Nanobody replacements against a Kordiimonas BlaI/MecI/CopY family regulator

The starting design is a 115-residue nanobody (VHH) that sits against strands and neighbouring loops of a BlaI/MecI/CopY family transcriptional regulator from Kordiimonas. All structures and binding changes here are computed, and none is confirmed by measurement.

Target sequence: MSKNIKLSDQQYQIVRALWELGEGSAKDVQHHIKELNLAHTTVGTILTRLEKKGVLVSEPRGRQRIFKAIVSEEDIQQNMVSSLVSTLFKGNASSLLAHLVRENEFSDDDLEEIRSLLDNNKNQGE

Starting nanobody: QVQLQESGGGLVQAGGSLRLSCAASGSISDNYNMTWYRQAPGKQREWVATMMNSETILYASSVEGRFTLSRDNAKNTVYLQMNSLKPEDTAVYYCNLLEGDSHYWGQGTQVTVSS

The two are predicted to dock like this:
């Protein structure tokens, strides 16, 4: 049974930074996501909370603490999408998809890719 | 419902080896992480190594090259092979299973490395 690890948008951006870096200190993460304009201490606090949540591990290395993610992007994405479907779309994934289509969230290229995926899943039984 | 039992600790001379086991019992999924931590008296608990469900293994820098994780899925058991032990490896070793957002902890096993 897959457990739901729920991340805020800010937490997700920090974890994604670690996936892209491989590992990093609070300073490394701050620089990687500098467009979010988060203070170093804020990043450090979020990293510590994510470690307590079991999303990250860390170790001292010299004067710095180096963090690594121990959850995969795929698992986190699945959990967040499942939560969205469950809470906002009454457990109906087709309602989420219909919502995205109605709100023009897809380009024509996106829609073509989705059609291809649906055809492949039908043929593959997925 | 998930219970973890560590074993394999003991007293060993520096340079020696020990193999720790963390056996999980109860109803668990196949999608979990198993992590070893250790805590020496008066110190904060520190991360040692993690085996992710994806077969990725991560080691803390202080143990890399000396410690090796392995898994026996048939027994729901993770092993920590500890070679070239040093007095600073002396600690209570804990295993932790993370399944979703649930943490399960063992009671710990004492490892003592004499100089």
């Amino acid at each position: 049974m897959s457990k739901n690890i729920k991340l805020s948008d800010q937490q997700y951006q920090i974890v994604r930074a670690l996936w892209e870096l491989g590992e990093g200190s609070a300073k490394d993460v701050q620089h990687h996501i500098k467009e979010l304009n988060l203070a170093h201490t804020t990043v450090g606090t979020i990293l510590t909370r994510l470690e307590k949540k079991g999303v990250l591990v860390s170790e001292p290395r010299g004067r710095q603490r180096i963090f690594k993610a121990i959850v995969s992007e795929e698992d986190i994405q699945q959990n967040m999408v499942s939560s969205l479907v469950s809470t906002l779309f009454k457990g109906n994934a087709s309602s989420l998809l219909a919502h995205l289509v109605r709100e023009n969230e897809f380009s024509d290229d996106d829609l073509e890719e989705i059609r291809s995926l649906l055809d492949n899943n039908k043929n593959q039984g997925e | 419902q998930v219970q973890l039992q560590e074993s394999g600790g003991g007293l060993v001379q520096a340079g020696g080896s020990l193999r720790l086991s963390c056996a999980a019992s109860g109803s668990i999924s196949d999608n979990y992480n198993m992590t070893w931590y250790r805590q020496a008296p008066g110190k904060q608990r520190e991360w040692v190594a993690t085996m992710m469900n994806s077969e990725t293994i991560l080691y803390a820098s202080s143990v890399e090259g000396r410690f090796t994780l392995s898994r026996d899925n048939a027994k729901n058991t993770v092993y920590l092979q500890m070679n070239s032990l040093k007095p600073e490896d002396t600690a209570v070793y804990y295993c932790n299973l993370l399944e979703g957002d649930s943490h399960y902890w063992g009671q710990g096993t004492q490892v003592t490395v004499s100089s």

Numbering is sequential along each chain, rather than by an antibody scheme, and residues are the nanobody's unless marked as the target's. In CDR1, N33 hydrogen-bonds to the backbone of target I70. In CDR2, T50 and M52 rest against that same loop residue, and M52 also reaches target V71. Framework W47 covers target strand residues V57 and E59, while framework S61 hydrogen-bonds to the latter. In CDR3, L98 lies against target G54. This design is the first lead.

Mutant 1. Relative to the current lead, S29→R, L98→F and G100→A make the predicted interaction much weaker. S29 has no lasting contact, L98 meets target G54, and G100 grazes target N4 and I5. The mutant has no reliable pose. Added bulk in CDR3 may crowd these target loops, but the replacements cannot be judged separately.

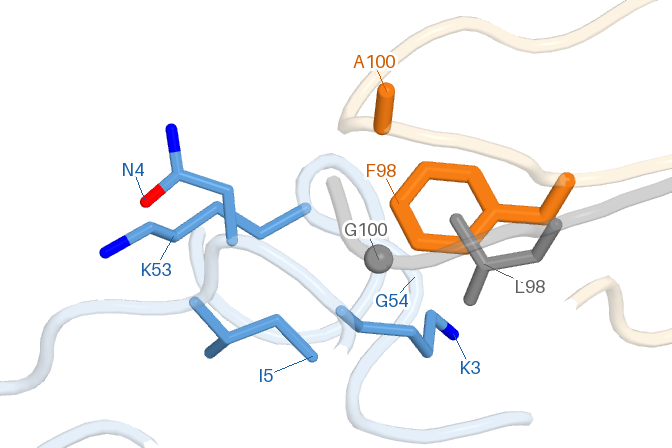
L98→F and G100→A near target N4, I5 and G54, with old side chains gray, new ones orange and target residues blue. Throughout, dashed lines are the polar contacts of just the one model drawn; the text counts only contacts that most of the models share.

Mutant 2. Checked N33→Q and T50→I in silico; the pair looks like a major binder downgrade, with no dependable placement. Both original residues engage target I70. A longer amide could overshoot the backbone hydrogen bond, while isoleucine adds bulk and removes a hydroxyl.

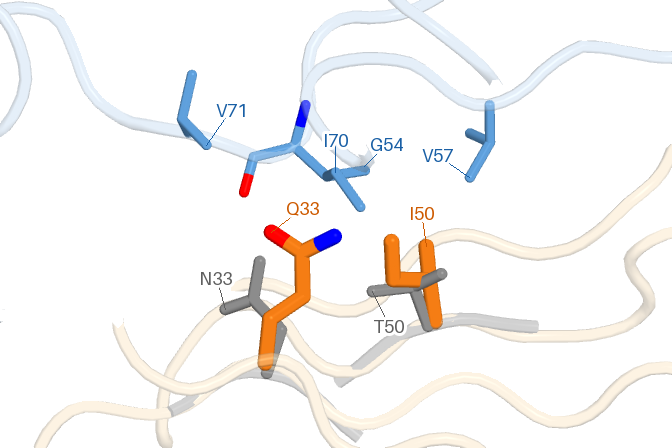
N33→Q and T50→I, laid onto the earlier pose, with target G54, V57, I70 and V71.

Mutant 3. S29→G with L58→A is a large predicted loss for binding, and the pose becomes uncertain. S29 makes no lasting contact, and L58 in CDR2 only brushes target K68, A69 and I70. Such faint contacts do not explain the result.

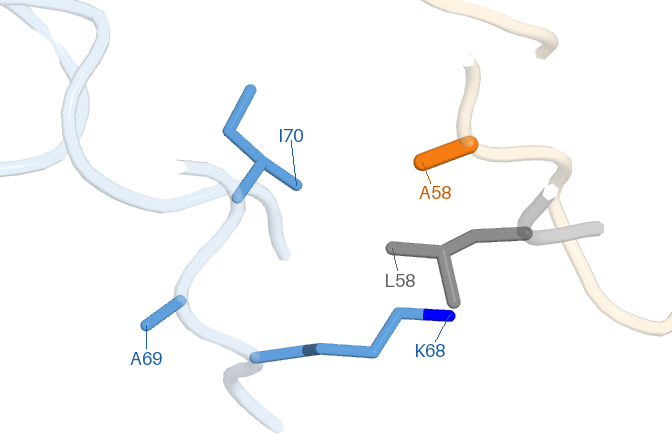
L58→A with target K68, A69 and I70.

Mutant 4. Against the current lead, T50→V, L98→Y and G100→T make the modelled interaction far weaker, leaving no trustworthy pose. Valine keeps threonine's shape beside target I70 but lacks its hydroxyl. The other two enlarge CDR3 near target G54, N4 and I5. Either kind of change could be responsible.

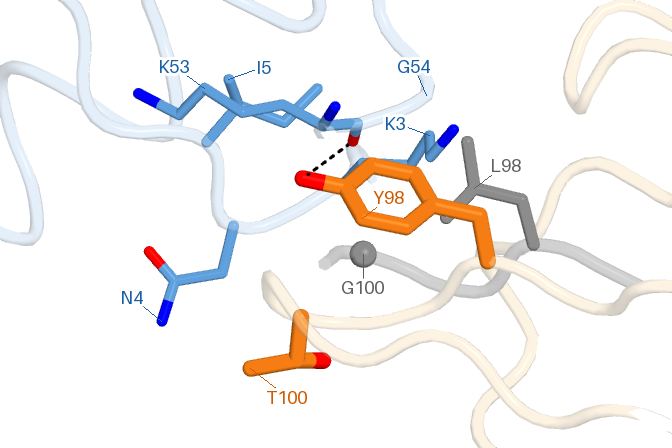
L98→Y and G100→T with target K3, N4, I5, K53 and G54.

Mutant 5. Checked N33→D and G100→A in silico; they look like a steep downgrade, without a settled pose. Aspartate matches asparagine in size but normally cannot donate a hydrogen bond, which may matter at the backbone of target I70. Alanine could also restrict the CDR3 turn.

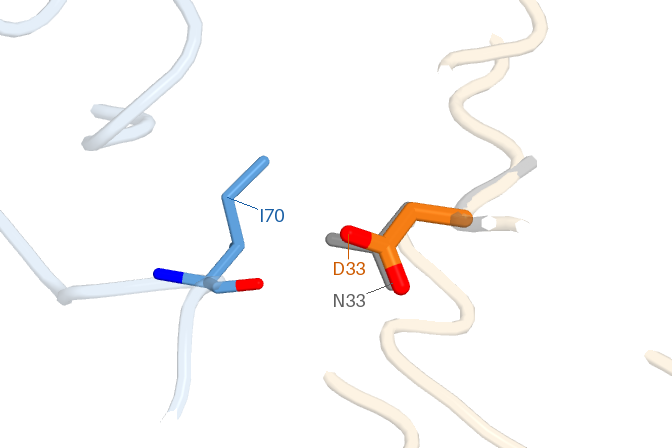
N33→D, laid onto the earlier pose, with target I70.

Mutant 6. N31→E, M52→Y and D101→Q together are a heavy predicted loss for binding. N31 has no persistent partner and D101 only skims target N4, whereas M52 fits against target I70 and V71. A rigid ring may fit worse than flexible methionine, though the mutant yields no reliable pose to inspect.

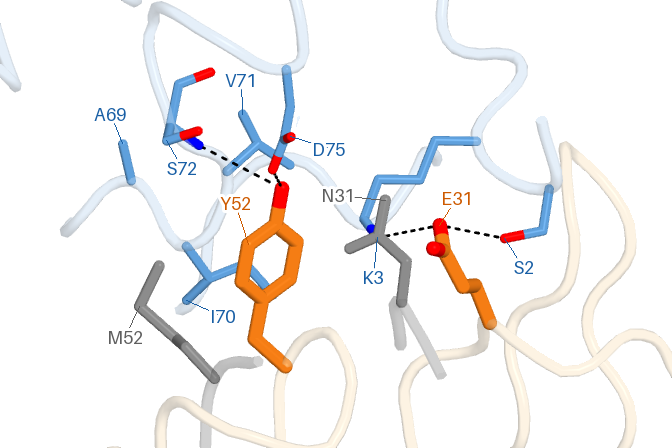
M52→Y and N31→E with target K3, I70, V71 and S72.

Mutant 7. Relative to the current lead, S29→K and H103→Q make the predicted interaction stronger. Position 29 stays without a lasting contact. H103 in CDR3 only grazes target K52, K53 and G54, but Q103 hydrogen-bonds to the backbone of target K52 and K53, at the end of a helix. D101 also gains a backbone-to-backbone hydrogen bond with target N4. A flexible amide plausibly suits the exposed helix backbone, although Q103 is not tested alone. Both replacements carry forward.

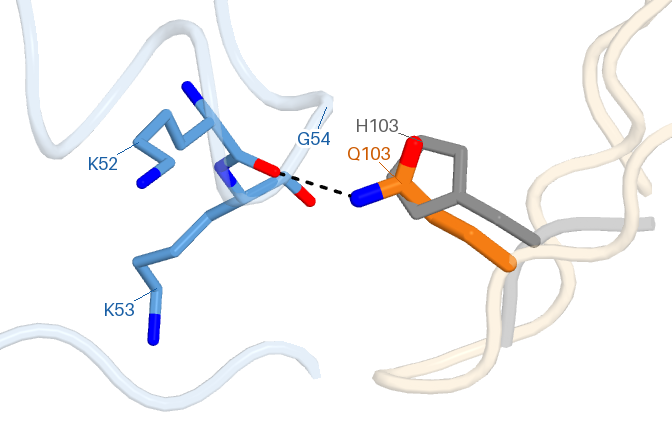
H103→Q with target K52, K53 and G54.

Mutant 8. Checked M52→L and D101→S in silico; this looks like a severe downgrade, with no credible placement. Branched leucine may not follow methionine's path over target I70 and V71. In the lead, D101 hydrogen-bonds to the backbone of target N4 and K6, and shorter, uncharged serine may not sustain that arrangement.

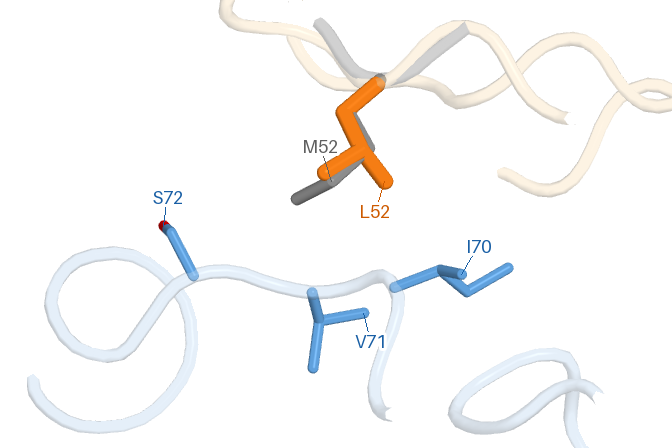
M52→L, laid onto the earlier pose, with target I70, V71 and S72.

Mutant 9. L98→Q is predicted to be roughly binding-neutral. Glutamine keeps the contact with target G54 and adds a hydrogen bond to the backbone of target K53. However, Q103 loses its bond to that same residue, and D101 loses its backbone bond with target N4. The gain and losses appear to cancel, and the lead keeps L98.

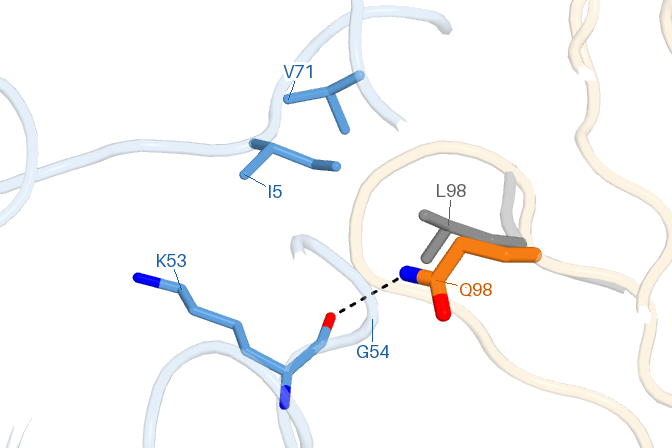
L98→Q with target I5, K53, G54 and V71.

Mutant 10. Compared with the current lead, T50→L, M52→F and E99→Q make the computed interaction much weaker and the pose indeterminate. Two bulkier side chains now have to fit at target I70, so crowding is plausible. E99, which lies against target K3, also gives up its charge.

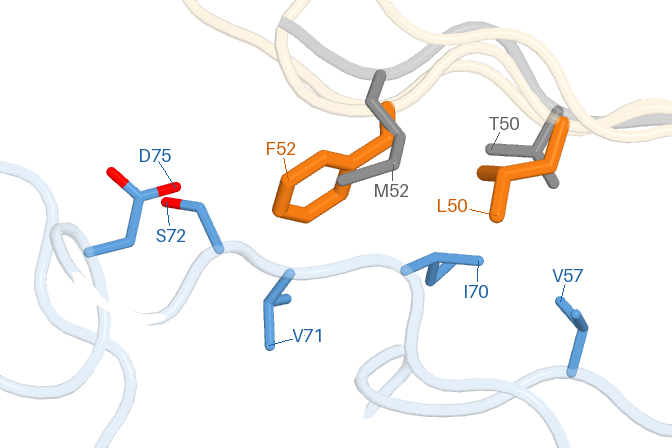
M52→F and T50→L, laid onto the earlier pose, with target V57, I70, V71 and S72.

Mutant 11. Checked N31→W, Y32→N and E99→L in silico; the set looks like a binder upgrade. N31 touches target M1 and E99 touches target K3 beforehand, yet none of the three new residues holds a steady contact. The contacts do not explain the improvement. All three replacements enter the lead.

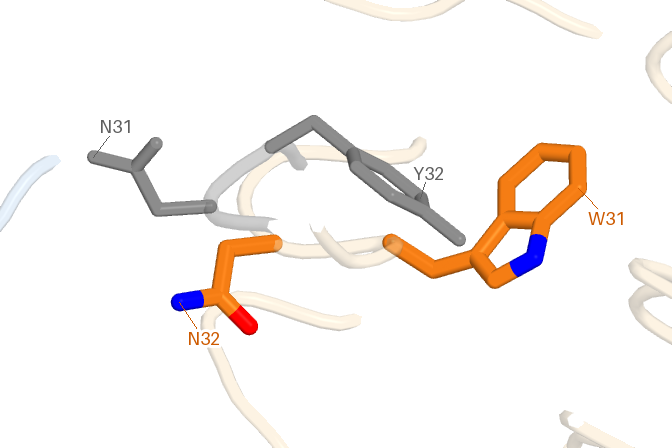
N31→W and Y32→N, with the old binder laid onto the new pose and no target residue close enough to draw.

Mutant 12. E55→G is a predicted gain for binding. This CDR2 position has no lasting target contact before or after. Elsewhere, N32 gains a hydrogen bond to the backbone of target K3 and settles against target K3 and I5. The effect therefore seems indirect, perhaps through greater loop freedom or the removal of a negative charge. This mutant becomes the current lead.

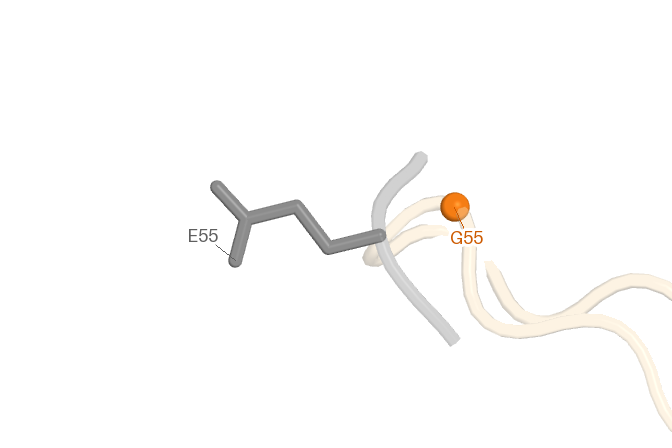
E55→G, with no target residue close enough to draw.

Mutant 13. Relative to the current lead, T50→F and L98→T make the predicted interaction far weaker, with no dependable pose. Phenylalanine may be too large beside target I70. Threonine may be too short to reach target G54, as both leucine and glutamine do.

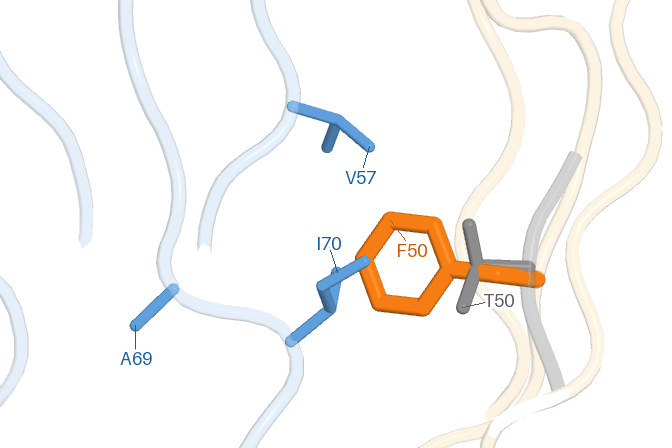
T50→F, laid onto the earlier pose, with target V57, A69 and I70.

Mutant 14. Checked N32→Y, L99→I and D101→S in silico; they look like a major downgrade, and the nanobody sits differently. In the lead, N32 contacts target K3 and I5 and hydrogen-bonds to target D75, L99 rests on target M1 and K3, and D101 holds target K6. Now Y32 bonds through its backbone to target K68, I99 has no steady partner, and S101 meets target W19 and E73. The new contacts apparently do not make up for releasing the target's N-terminal segment.

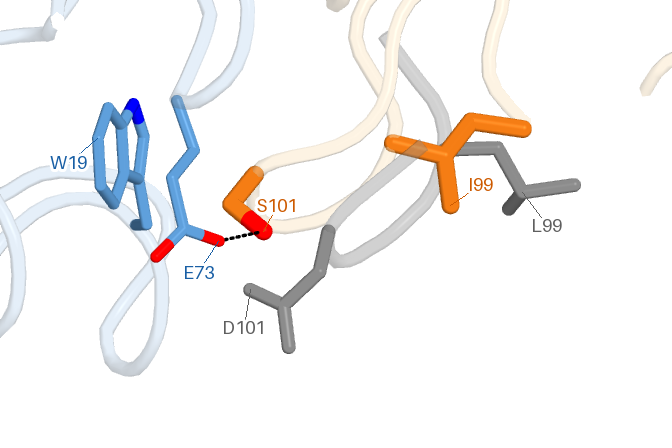
D101→S and L99→I, with the old binder laid onto the new pose, and target W19 and E73.

Mutant 15. L99→F, Q103→D and Y104→M are a large predicted loss for binding, and the pose shifts. Positions 99 and 104 both let go of target M1. D103 only brushes target S72, plausibly because aspartate cannot donate the bonds that glutamine makes to the backbone of target K52 and K53. N32 also loses target I5 and D75, and N33 loses its bond to target I70.

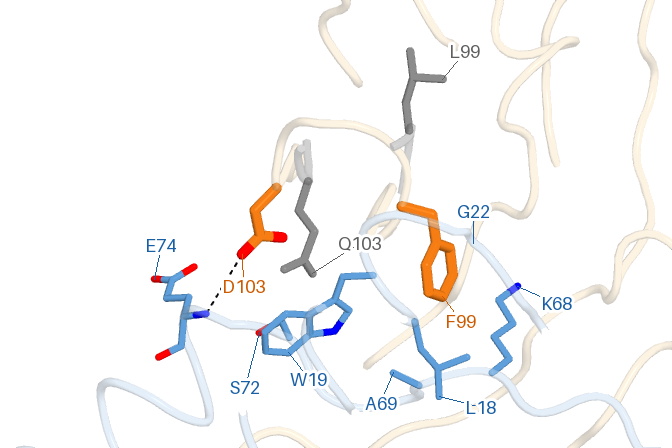
Q103→D and L99→F, with the old binder laid onto the new pose, and target W19, K68, S72 and E74.

Mutant 16. Against the current lead, N33→S and T50→D make the modelled interaction much weaker, and no reliable pose emerges. N33 in this lead hydrogen-bonds to the backbone of both target G54 and I70, a span serine may be too short to cover. Aspartate would put a charge against the nonpolar side chain of target I70.

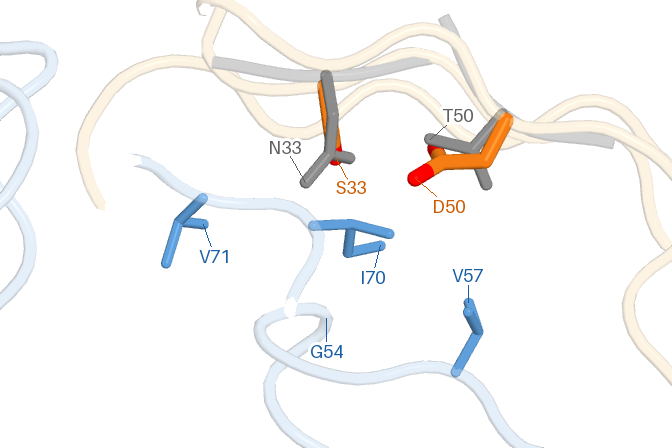
N33→S and T50→D, laid onto the earlier pose, with target G54, V57, I70 and V71.

Mutant 17. Checked N33→K and Q103→H in silico; the pair looks like a sharp downgrade, with uncertain placement. Both remove amides that bond to target backbone. Lysine is probably too long for the site between target G54 and I70, and histidine made only faint contact at 103 in the starting design.

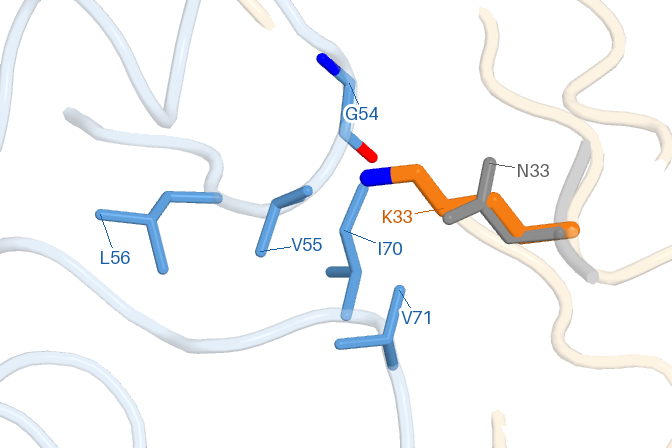
N33→K, laid onto the earlier pose, with target G54, L56, I70 and V71.

Mutant 18. N32→D, Y59→H and L99→I are a large predicted loss for binding, without a convincing pose. Aspartate would replace a hydrogen-bond donor with a negative charge beside target D75. Isoleucine may fit target M1 and K3 less well than leucine, while Y59 only grazes target K68. Their separate effects are unknown.

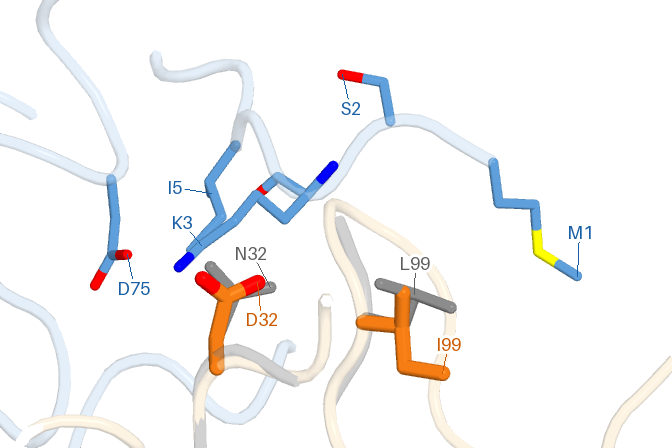
N32→D and L99→I, laid onto the earlier pose, with target M1, K3, I5 and D75.

The best design is mutant 12, carrying S29→K, N31→W, Y32→N, E55→G, E99→L and H103→Q. It is predicted to bind far better than the start, with a confidently modelled interface.

Final nanobody: QVQLQESGGGLVQAGGSLRLSCAASGSIKDWNNMTWYRQAPGKQREWVATMMNSGTILYASSVEGRFTLSRDNAKNTVYLQMNSLKPEDTAVYYCNLLLGDSQYWGQGTQVTVSS

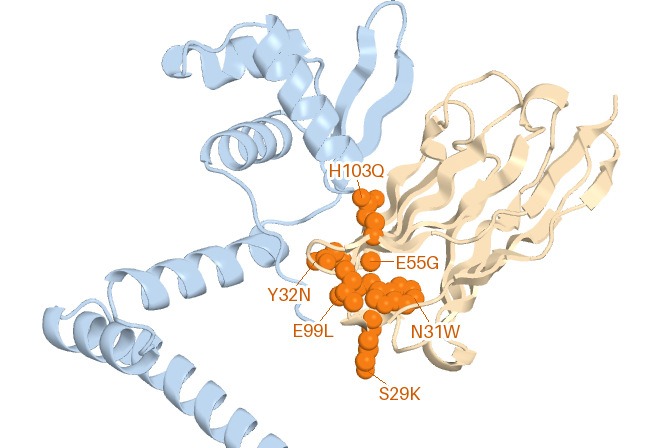
The whole final complex, with the target pale blue, the nanobody pale orange and side chains that differ from the start as orange spheres.

For this target, the predictions favor polar side chains that reach exposed backbone. The amide of N33 bridges target G54 and I70, that of Q103 meets target K52 and K53, and that of N32 links target K3 and D75. D101 adds a bond to the backbone of target K6.

Around these, the predictions favor small T50 and flexible M52 against target I70 and its neighbours, and leucine or glutamine at 98 against target G54. L99 and Y104 cover the target's N-terminus. W47 and S61 hold the target strand at V57 and E59, though neither is varied. Away from the contacts, glycine is favored over glutamate at 55.

The replacements to avoid are chiefly those at 33, 50 and 52, along with aspartate at 32 or 103 and aromatic rings at 98. Every mutant containing one is predicted to bind far worse, but each carries other replacements too, so these cautions rest on combinations.